The binder covers an exposed strand edge on a bacterial acyl-CoA thioesterase, together with neighboring loops and a patch of helical phenylalanines. All structures and binding outcomes here are computed predictions, not laboratory measurements.

Target sequence: MPYEFHTQRRIEFCDTDMAGVVHFSRFFIFMETAEHEFLRSLGTSVAAQLDGMQLGWPRLAVSCEYLSPAKFEDVLDIHLRVTRKGTKSLTYKFEISTGGRPVACGQVSAACCICHPAKGFQAIPIPSFIMDQIEEAPAAI

Starting minibinder: GSLLDDALYTKMTFNAEAYGPEKVQKLADEAERLKKFGEENGEEMTVTYEVKDGKATLTVLLKFDDPDLQEANAAFED

This is the structural model for those sequences.
């Protein structure tokens, strides 16, 4: 879908502290990989190019509300929705659950940039080959 | 990289009852370490930590001097 993506991730030992509870920092990795999978499902990539220049998506703002702990062996259901499609930025909302129990809710805002050889990252309008593949999620969904 | 390493604004909010006092205290310790890191290394970093109404909230804001990135970030507040 151009506005949402569903994926799953089993919690492994490397995701947890000594008590078997997922360390809070791992959720940002789960959200990041879900975003990569979303773009890949649309036939593009976070590492796409424009006129030979590397695109990048620096994360400007991230948040996560940790509603209940997840543990080793839990399977996380991760639902990504595009909540804002800006001229130079995208905002995603993530709903993460296990067996129907809410675990976390996150949000990520990322800017579209090119990696210019002389100037470094410069924010640009999202190129049409990406912009045309993505839509804001409808309220009814 | 990690979203925490690259983000200009990070907000983490924990349900204190669901996570318990030991996990909440670890978050407070992390907030203190981040404050000391910013002071010791000269980074422009604002760190706030609050426990209120059953939630523990850590906010980290890095100053960034690029107006295009600042503009893109503005809609992410609360």
């Amino acid at each position: 879908m151009p506005y949402e993506f569903h994926t799953q991730r089993r919690i492994e030992f490397c995701d947890t502290d000594m008590a078997g509870v997922v360390h809070f920092s791992r959720f940002f990795i789960f959200m990041e990989t879900a975003e990569h999978e979303f773009l890949r499902s649309l036939g593009t990539s976070v590492a796409a190019q424009l006129d030979g220049m590397q695109l990048g998506w620096p994360r400007l703002a991230v948040s996560c509300e940790y509603l209940s702990p997840a543990k080793f062996e839990d399977v996380l259901d991760i639902h990504l929705r595009v909540t804002r499609k800006g001229t130079k930025s995208l905002t995603y909302k993530f709903e993460i659950s296990t067996g129907g129990r809410p675990v976390a809710c996150g949000q990520v805002s990322a800017a579209c940039c090119i990696c210019h050889p002389a100037k470094g990252f410069q924010a640009i309008p999202i190129p049409s080959f990406i912009m045309d593949q993505i839509e804001e999620a409808p309220a009814a969904i | 990289g990690s979203l925490l390493d690259d983000a200009l604004y990070t907000k983490m909010t924990f349900n204190a009852e669901a996570y318990g006092p030991e996990k909440v205290q670890k978050l407070a310790d992390e907030a203190e370490r981040l404050k000391k890191f910013g002071e010791e290394n000269g980074e422009e970093m604002t760190v706030t930590y609050e426990v209120k109404d059953g939630k523990a909230t850590l906010t980290v804001l890095l100053k960034f001097d690029d107006p295009d990135l600042q503009e893109a970030n503005a809609a992410f507040e609360d």

Binder residues 8 to 15 run alongside target residues 60 to 66, joined by backbone hydrogen bonds. Each trial alters the working design, the best binder so far. Residues belong to the binder unless marked as the target's.

Trial 1 puts threonine in place of Lys11, and the modeled complex suggests that this loosens binding. Both residues form backbone hydrogen bonds with target Val62 and Cys64, so the strands stay paired. Farther away, Leu69 leaves target Leu60, and Phe76 trades target Val62 for that leucine. This rearrangement may contribute, but the local contacts do not explain the loss. Lys11 stays.

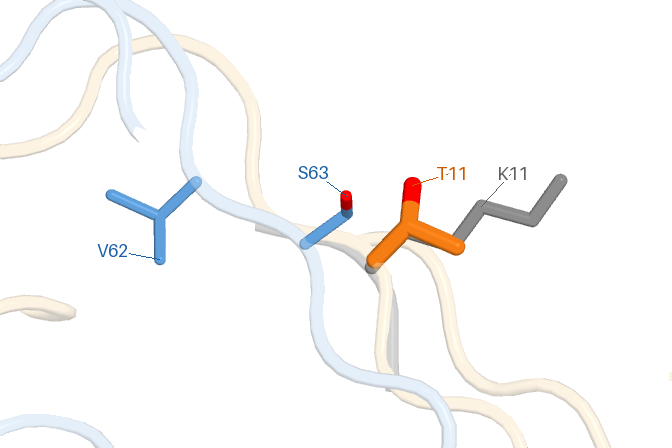
Threonine (orange) in place of Lys11 (gray), with target Val62 and Ser63 (blue). Each close-up shows one of several predicted models, with close polar atoms joined by dashes; the text follows the consensus of the predictions, so the two can differ.

Trial 2 puts valine in place of Asp6 and asparagine in place of Phe76, which our model suggests does not affect recognition. Position 6 gives up only a glancing contact. Phe76 had spread across target residues 61 to 63 and 107 to 109, whereas asparagine hydrogen-bonds to target Arg84, perhaps compensating for the lost ring. Neither replacement is kept.

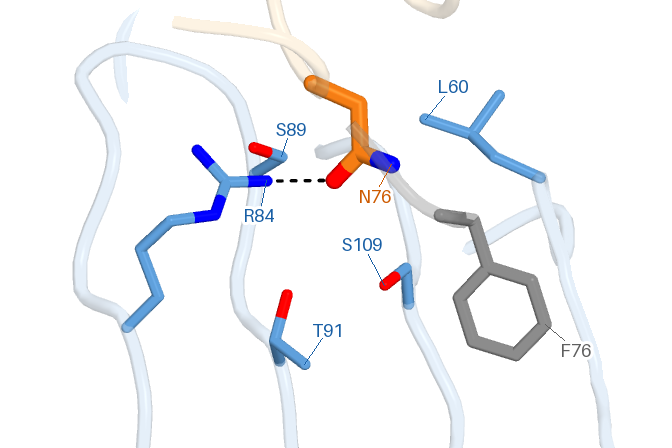
Asparagine in place of Phe76, with the old binder overlaid on the new pose, near target Leu60, Arg84 and Ser109.

Trial 3 puts leucine in place of Phe14, and predicted affinity improves. Either side chain reaches from the binder's first strand to target Phe24 and Tyr66. With leucine, however, Tyr19 and Leu27 also meet target Phe24. The smaller hydrophobic residue probably lets its neighbors close around that ring. Leu14 enters the working design.

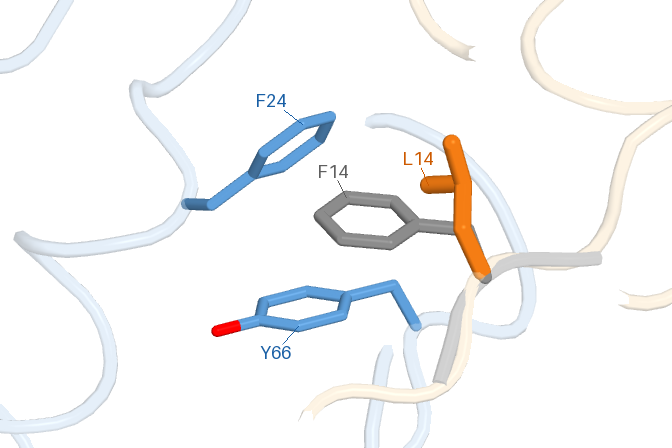
Leucine in place of Phe14, with target Phe24 and Tyr66.

In trial 4, valine in place of Ala18 gives a weaker predicted binder than the working design. This loop position still touches target Ser68, but Leu14 loses target Tyr66, Leu27 loses target Phe24, and Glu71 loses a salt bridge to target Arg84. The branched side chain may nudge the binder out of its seat. Alanine remains.

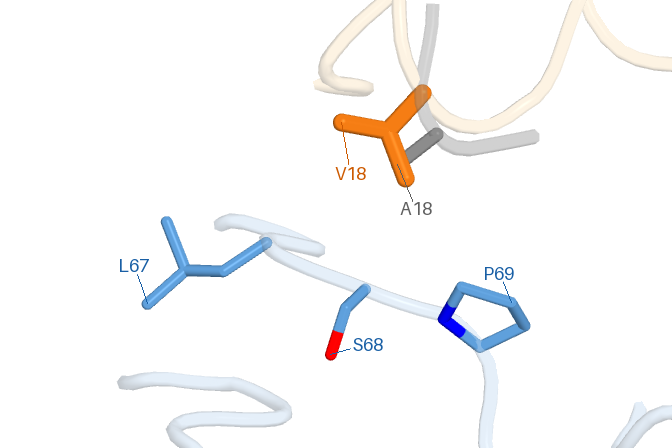
Valine in place of Ala18, with target Leu67, Ser68 and Pro69.

In trial 5, the binder carrying histidine in place of Lys23 and valine in place of Asn73 shows a gain in computed affinity. Lys23, in the first helix, formed a salt bridge with target Asp17 and touched target Val21. Histidine hydrogen-bonds to that aspartate, keeps the valine contact and reaches target Phe24, while Tyr19 gains target Val21. Position 73, in the second helix, only grazes target Leu60 and Ala61 before and after. Both replacements are carried forward, although neither can be credited alone.

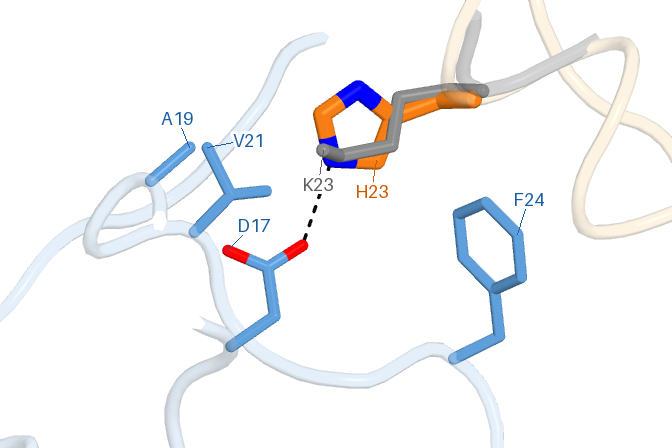
Histidine in place of Lys23, with target Asp17, Val21 and Phe24.

Trial 6 puts tyrosine in place of Thr10 and phenylalanine in place of Leu14, and one would expect far weaker binding. Both strand positions keep their partners, but Tyr19 loses target Val21 and Phe24, and His23 loses its hydrogen bond to target Asp17. Crowding by Phe14 would agree with trial 3, though Tyr10 may share the blame. Both are discarded.

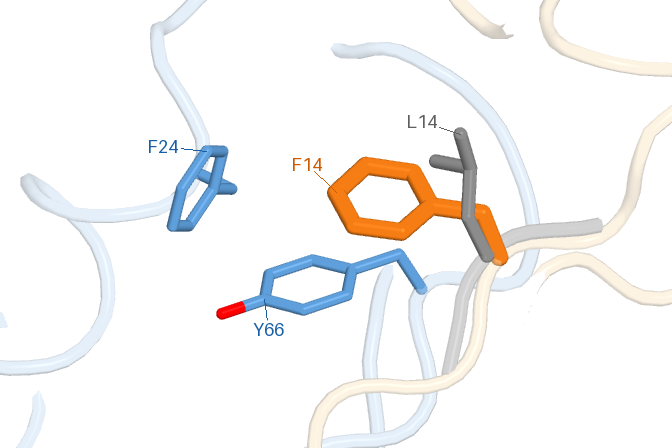
Phenylalanine in place of Leu14, with target Phe24 and Tyr66.

Trial 7 puts phenylalanine in place of Lys11, and the modeled complex suggests much looser binding. The binder shifts, position 11 loses its backbone bonds to target Val62 and Cys64, and Leu8 loses its bond to target Leu60. A side chain can apparently unsettle strand pairing even where the backbone makes the contacts. Lysine is retained.

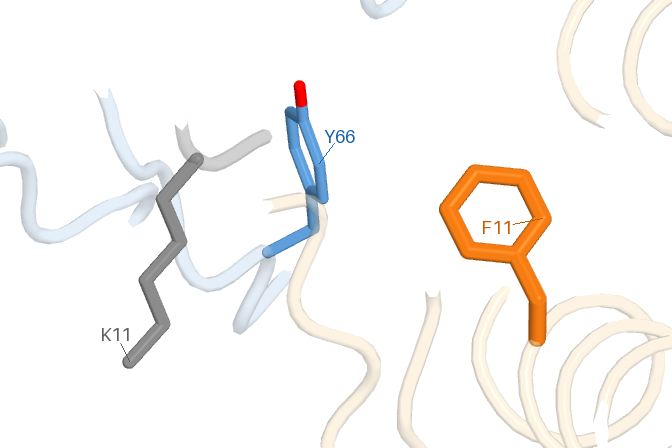
Phenylalanine in place of Lys11, with the old binder overlaid on the new pose, near target Tyr66.

Trial 8 puts proline in place of Gly1 and methionine in place of Leu27, which our model suggests leaves recognition much the same. Position 1 has no lasting contact either way. At position 27, in the first helix, methionine meets target Phe24 as leucine did, a conservative hydrophobic exchange. Neither is adopted.

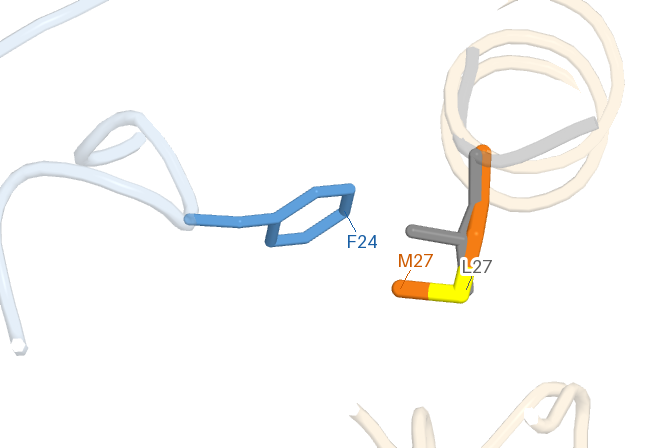
Methionine in place of Leu27, with target Phe24.

Trial 9 puts aspartate in place of Gly42, and predicted affinity is essentially unaltered. Neither residue in this loop engages the target, so the added charge probably has little to act on. Gly42 stays.

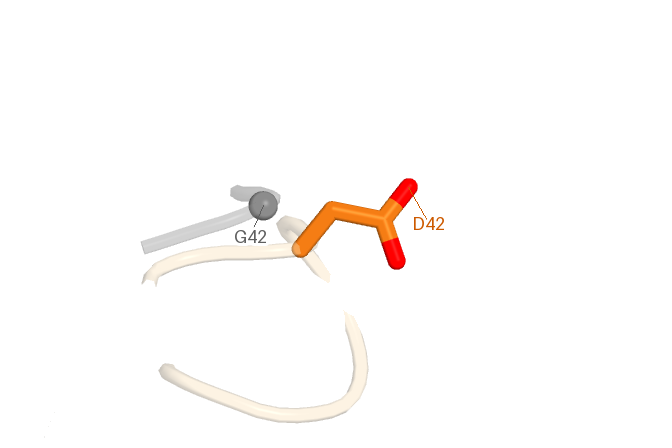
Aspartate in place of Gly42, with no target residue close enough to show.

In trial 10, glutamine in place of Tyr19 gives a far weaker predicted binder. From its loop, tyrosine lay against target Val21, Phe24, Tyr66, Ser68 and Pro69 and hydrogen-bonded to the backbone of that serine. With glutamine, the binder cannot be placed reliably. Glutamine can form hydrogen bonds but lacks a broad ring, which suggests that the aromatic surface anchors this region. Tyrosine is kept.

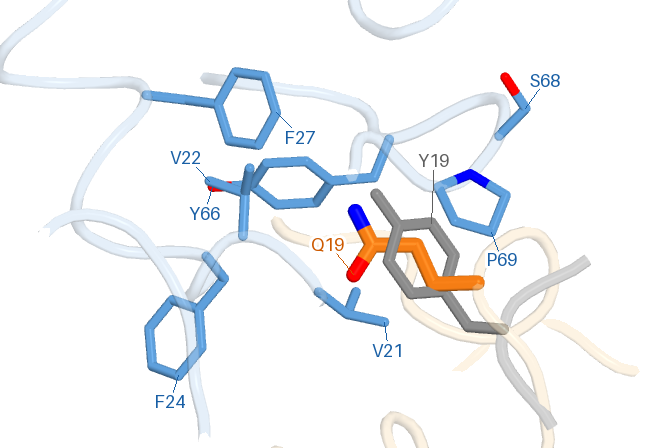
Glutamine in place of Tyr19, with target Val21, Phe24, Tyr66, Ser68 and Pro69.

In trial 11, the binder carrying isoleucine in place of Leu3 and histidine in place of Leu27 shows no real change in computed affinity. Loop position 3 exchanges target Phe28 for target Phe121, a similar partner, and His27 still meets target Phe24. Leu14 loses target Tyr66, so that contact alone may not explain trial 4. The working design stands.

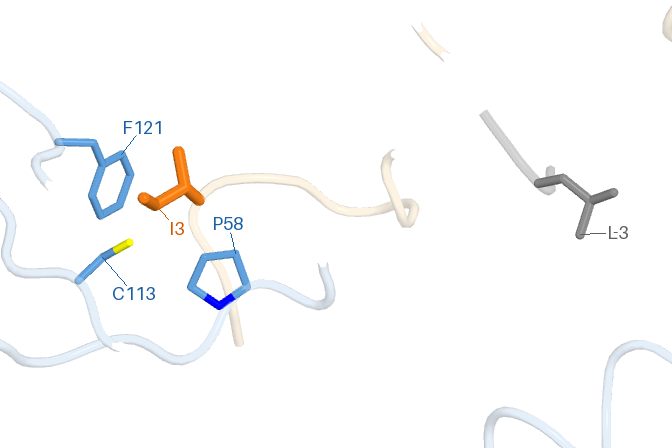
Isoleucine in place of Leu3, with the old binder overlaid on the new pose, near target Pro58, Cys113 and Phe121.

Trial 12 puts methionine in place of Leu8 and tryptophan in place of Leu14, and one would expect much weaker binding. Met8 preserves the contacts with target Leu60, and Trp14 those with target Phe24 and Tyr66. Yet Tyr19 and His23 suffer the same losses as in trial 6. The repetition points to excess bulk at position 14, without excluding an effect of Met8. Both are dropped.

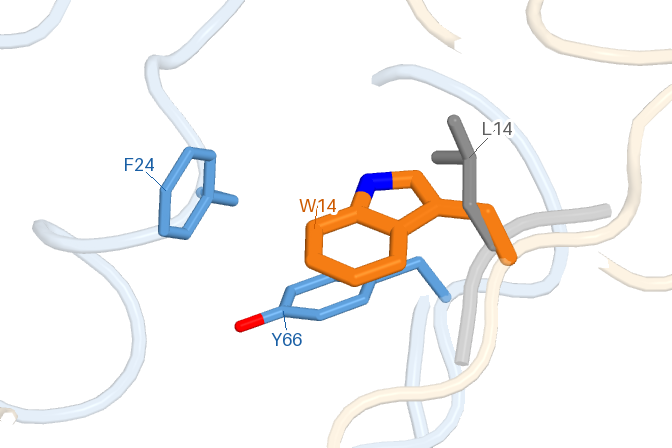
Tryptophan in place of Leu14, with target Phe24 and Tyr66.

Trial 13 puts lysine in place of His23 and glutamate in place of Val51, and the modeled complex suggests little change in binding. Lysine restores the salt bridge to target Asp17 but gives up target Phe24, and Tyr19 loses target Val21. Position 51, in the second strand, stays clear of the target. These exchanges may balance, which cautions against crediting histidine alone for trial 5. His23 and Val51 remain.

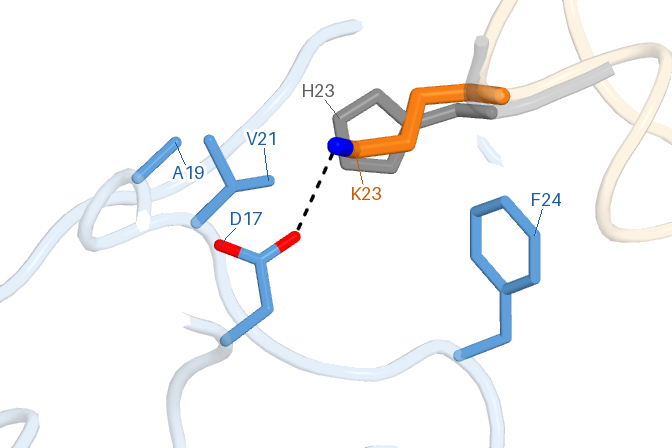
Lysine in place of His23, with target Asp17, Val21 and Phe24.

Trial 14 puts tryptophan in place of Leu8 and leucine in place of Met12, which our model suggests hinders recognition. Trp8 keeps its hold on target Leu60 and adds target Arg59. Met12 spanned target Phe24, Phe28 and Tyr66, but leucine misses the first of these. Methionine's longer, flexible chain may suit this aromatic cluster better, though the replacements are not separated. Neither is kept.

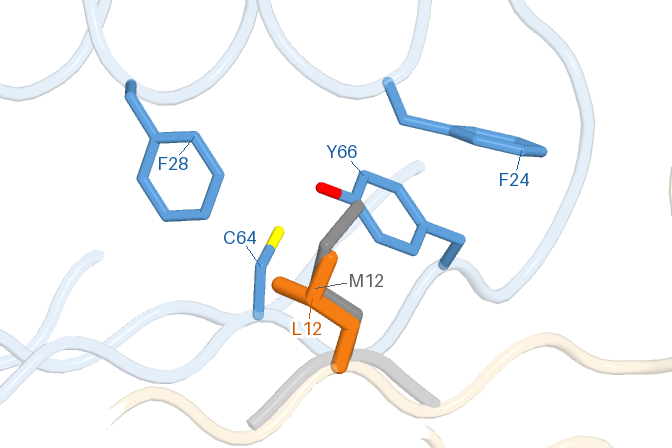
Leucine in place of Met12, with target Phe24, Phe28 and Tyr66.

Trial 15 puts histidine in place of Lys26, and predicted affinity is about the same. This first-helix position loses its salt bridge to target Asp17, while Thr10 gains target Phe28 and Lys11 gains target Ser63. The bridge seems either modest in value or readily offset. Lys26 stays.

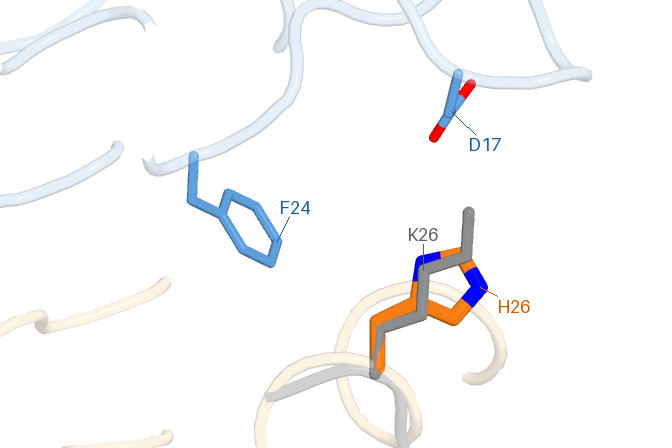
Histidine in place of Lys26, with target Asp17 and Phe24.

In trial 16, phenylalanine in place of both Lys11 and Asn15 gives a far weaker predicted binder. The pose shifts, and positions 8, 9 and 11 lose backbone bonds to the target strand. Phe15 touches target Phe24, giving up asparagine's backbone bond to target Tyr66 and contact with target Leu67. Phe11 was already disruptive alone, so the part played by Phe15 is uncertain. Both are rejected.

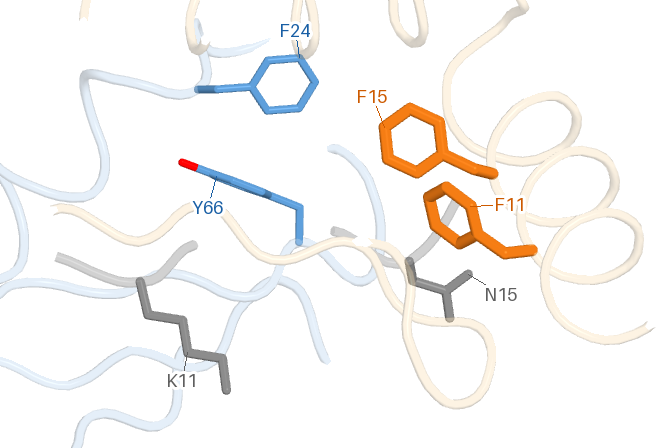
Phenylalanine in place of Lys11 and Asn15, with the old binder overlaid on the new pose, near target Phe24 and Tyr66.

The best design carries Leu14, His23 and Val73. Its interface is confidently modeled, and it is predicted to bind far better than the starting design.

Final sequence: GSLLDDALYTKMTLNAEAYGPEHVQKLADEAERLKKFGEENGEEMTVTYEVKDGKATLTVLLKFDDPDLQEAVAAFED

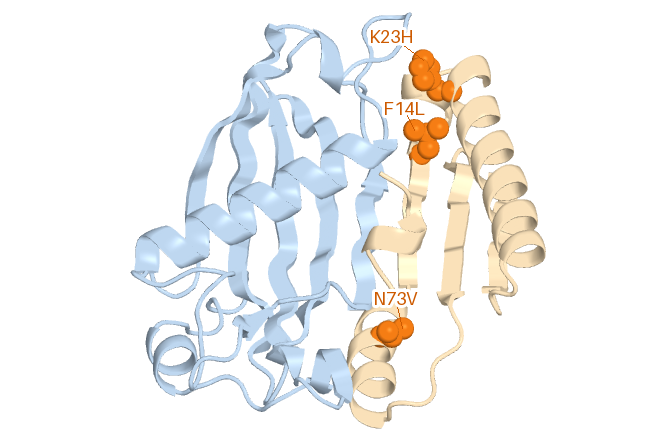
The final complex, with the target pale blue, the binder pale orange and the side chains that differ from the start as orange spheres.

The predictions favor a binder that pairs its backbone with target residues 60 to 66 and gathers side chains around target Phe24 and Tyr66. They favor the ring of tyrosine at 19, leucine at 14, small alanine at 18, lysine at 11 and, less certainly, flexible methionine at 12. Histidine or lysine at 23 can partner target Asp17, and position 27 accepts several side chains against target Phe24. They argue against threonine or phenylalanine at 11, aromatic bulk at 14, valine at 18, and giving up the ring at 19.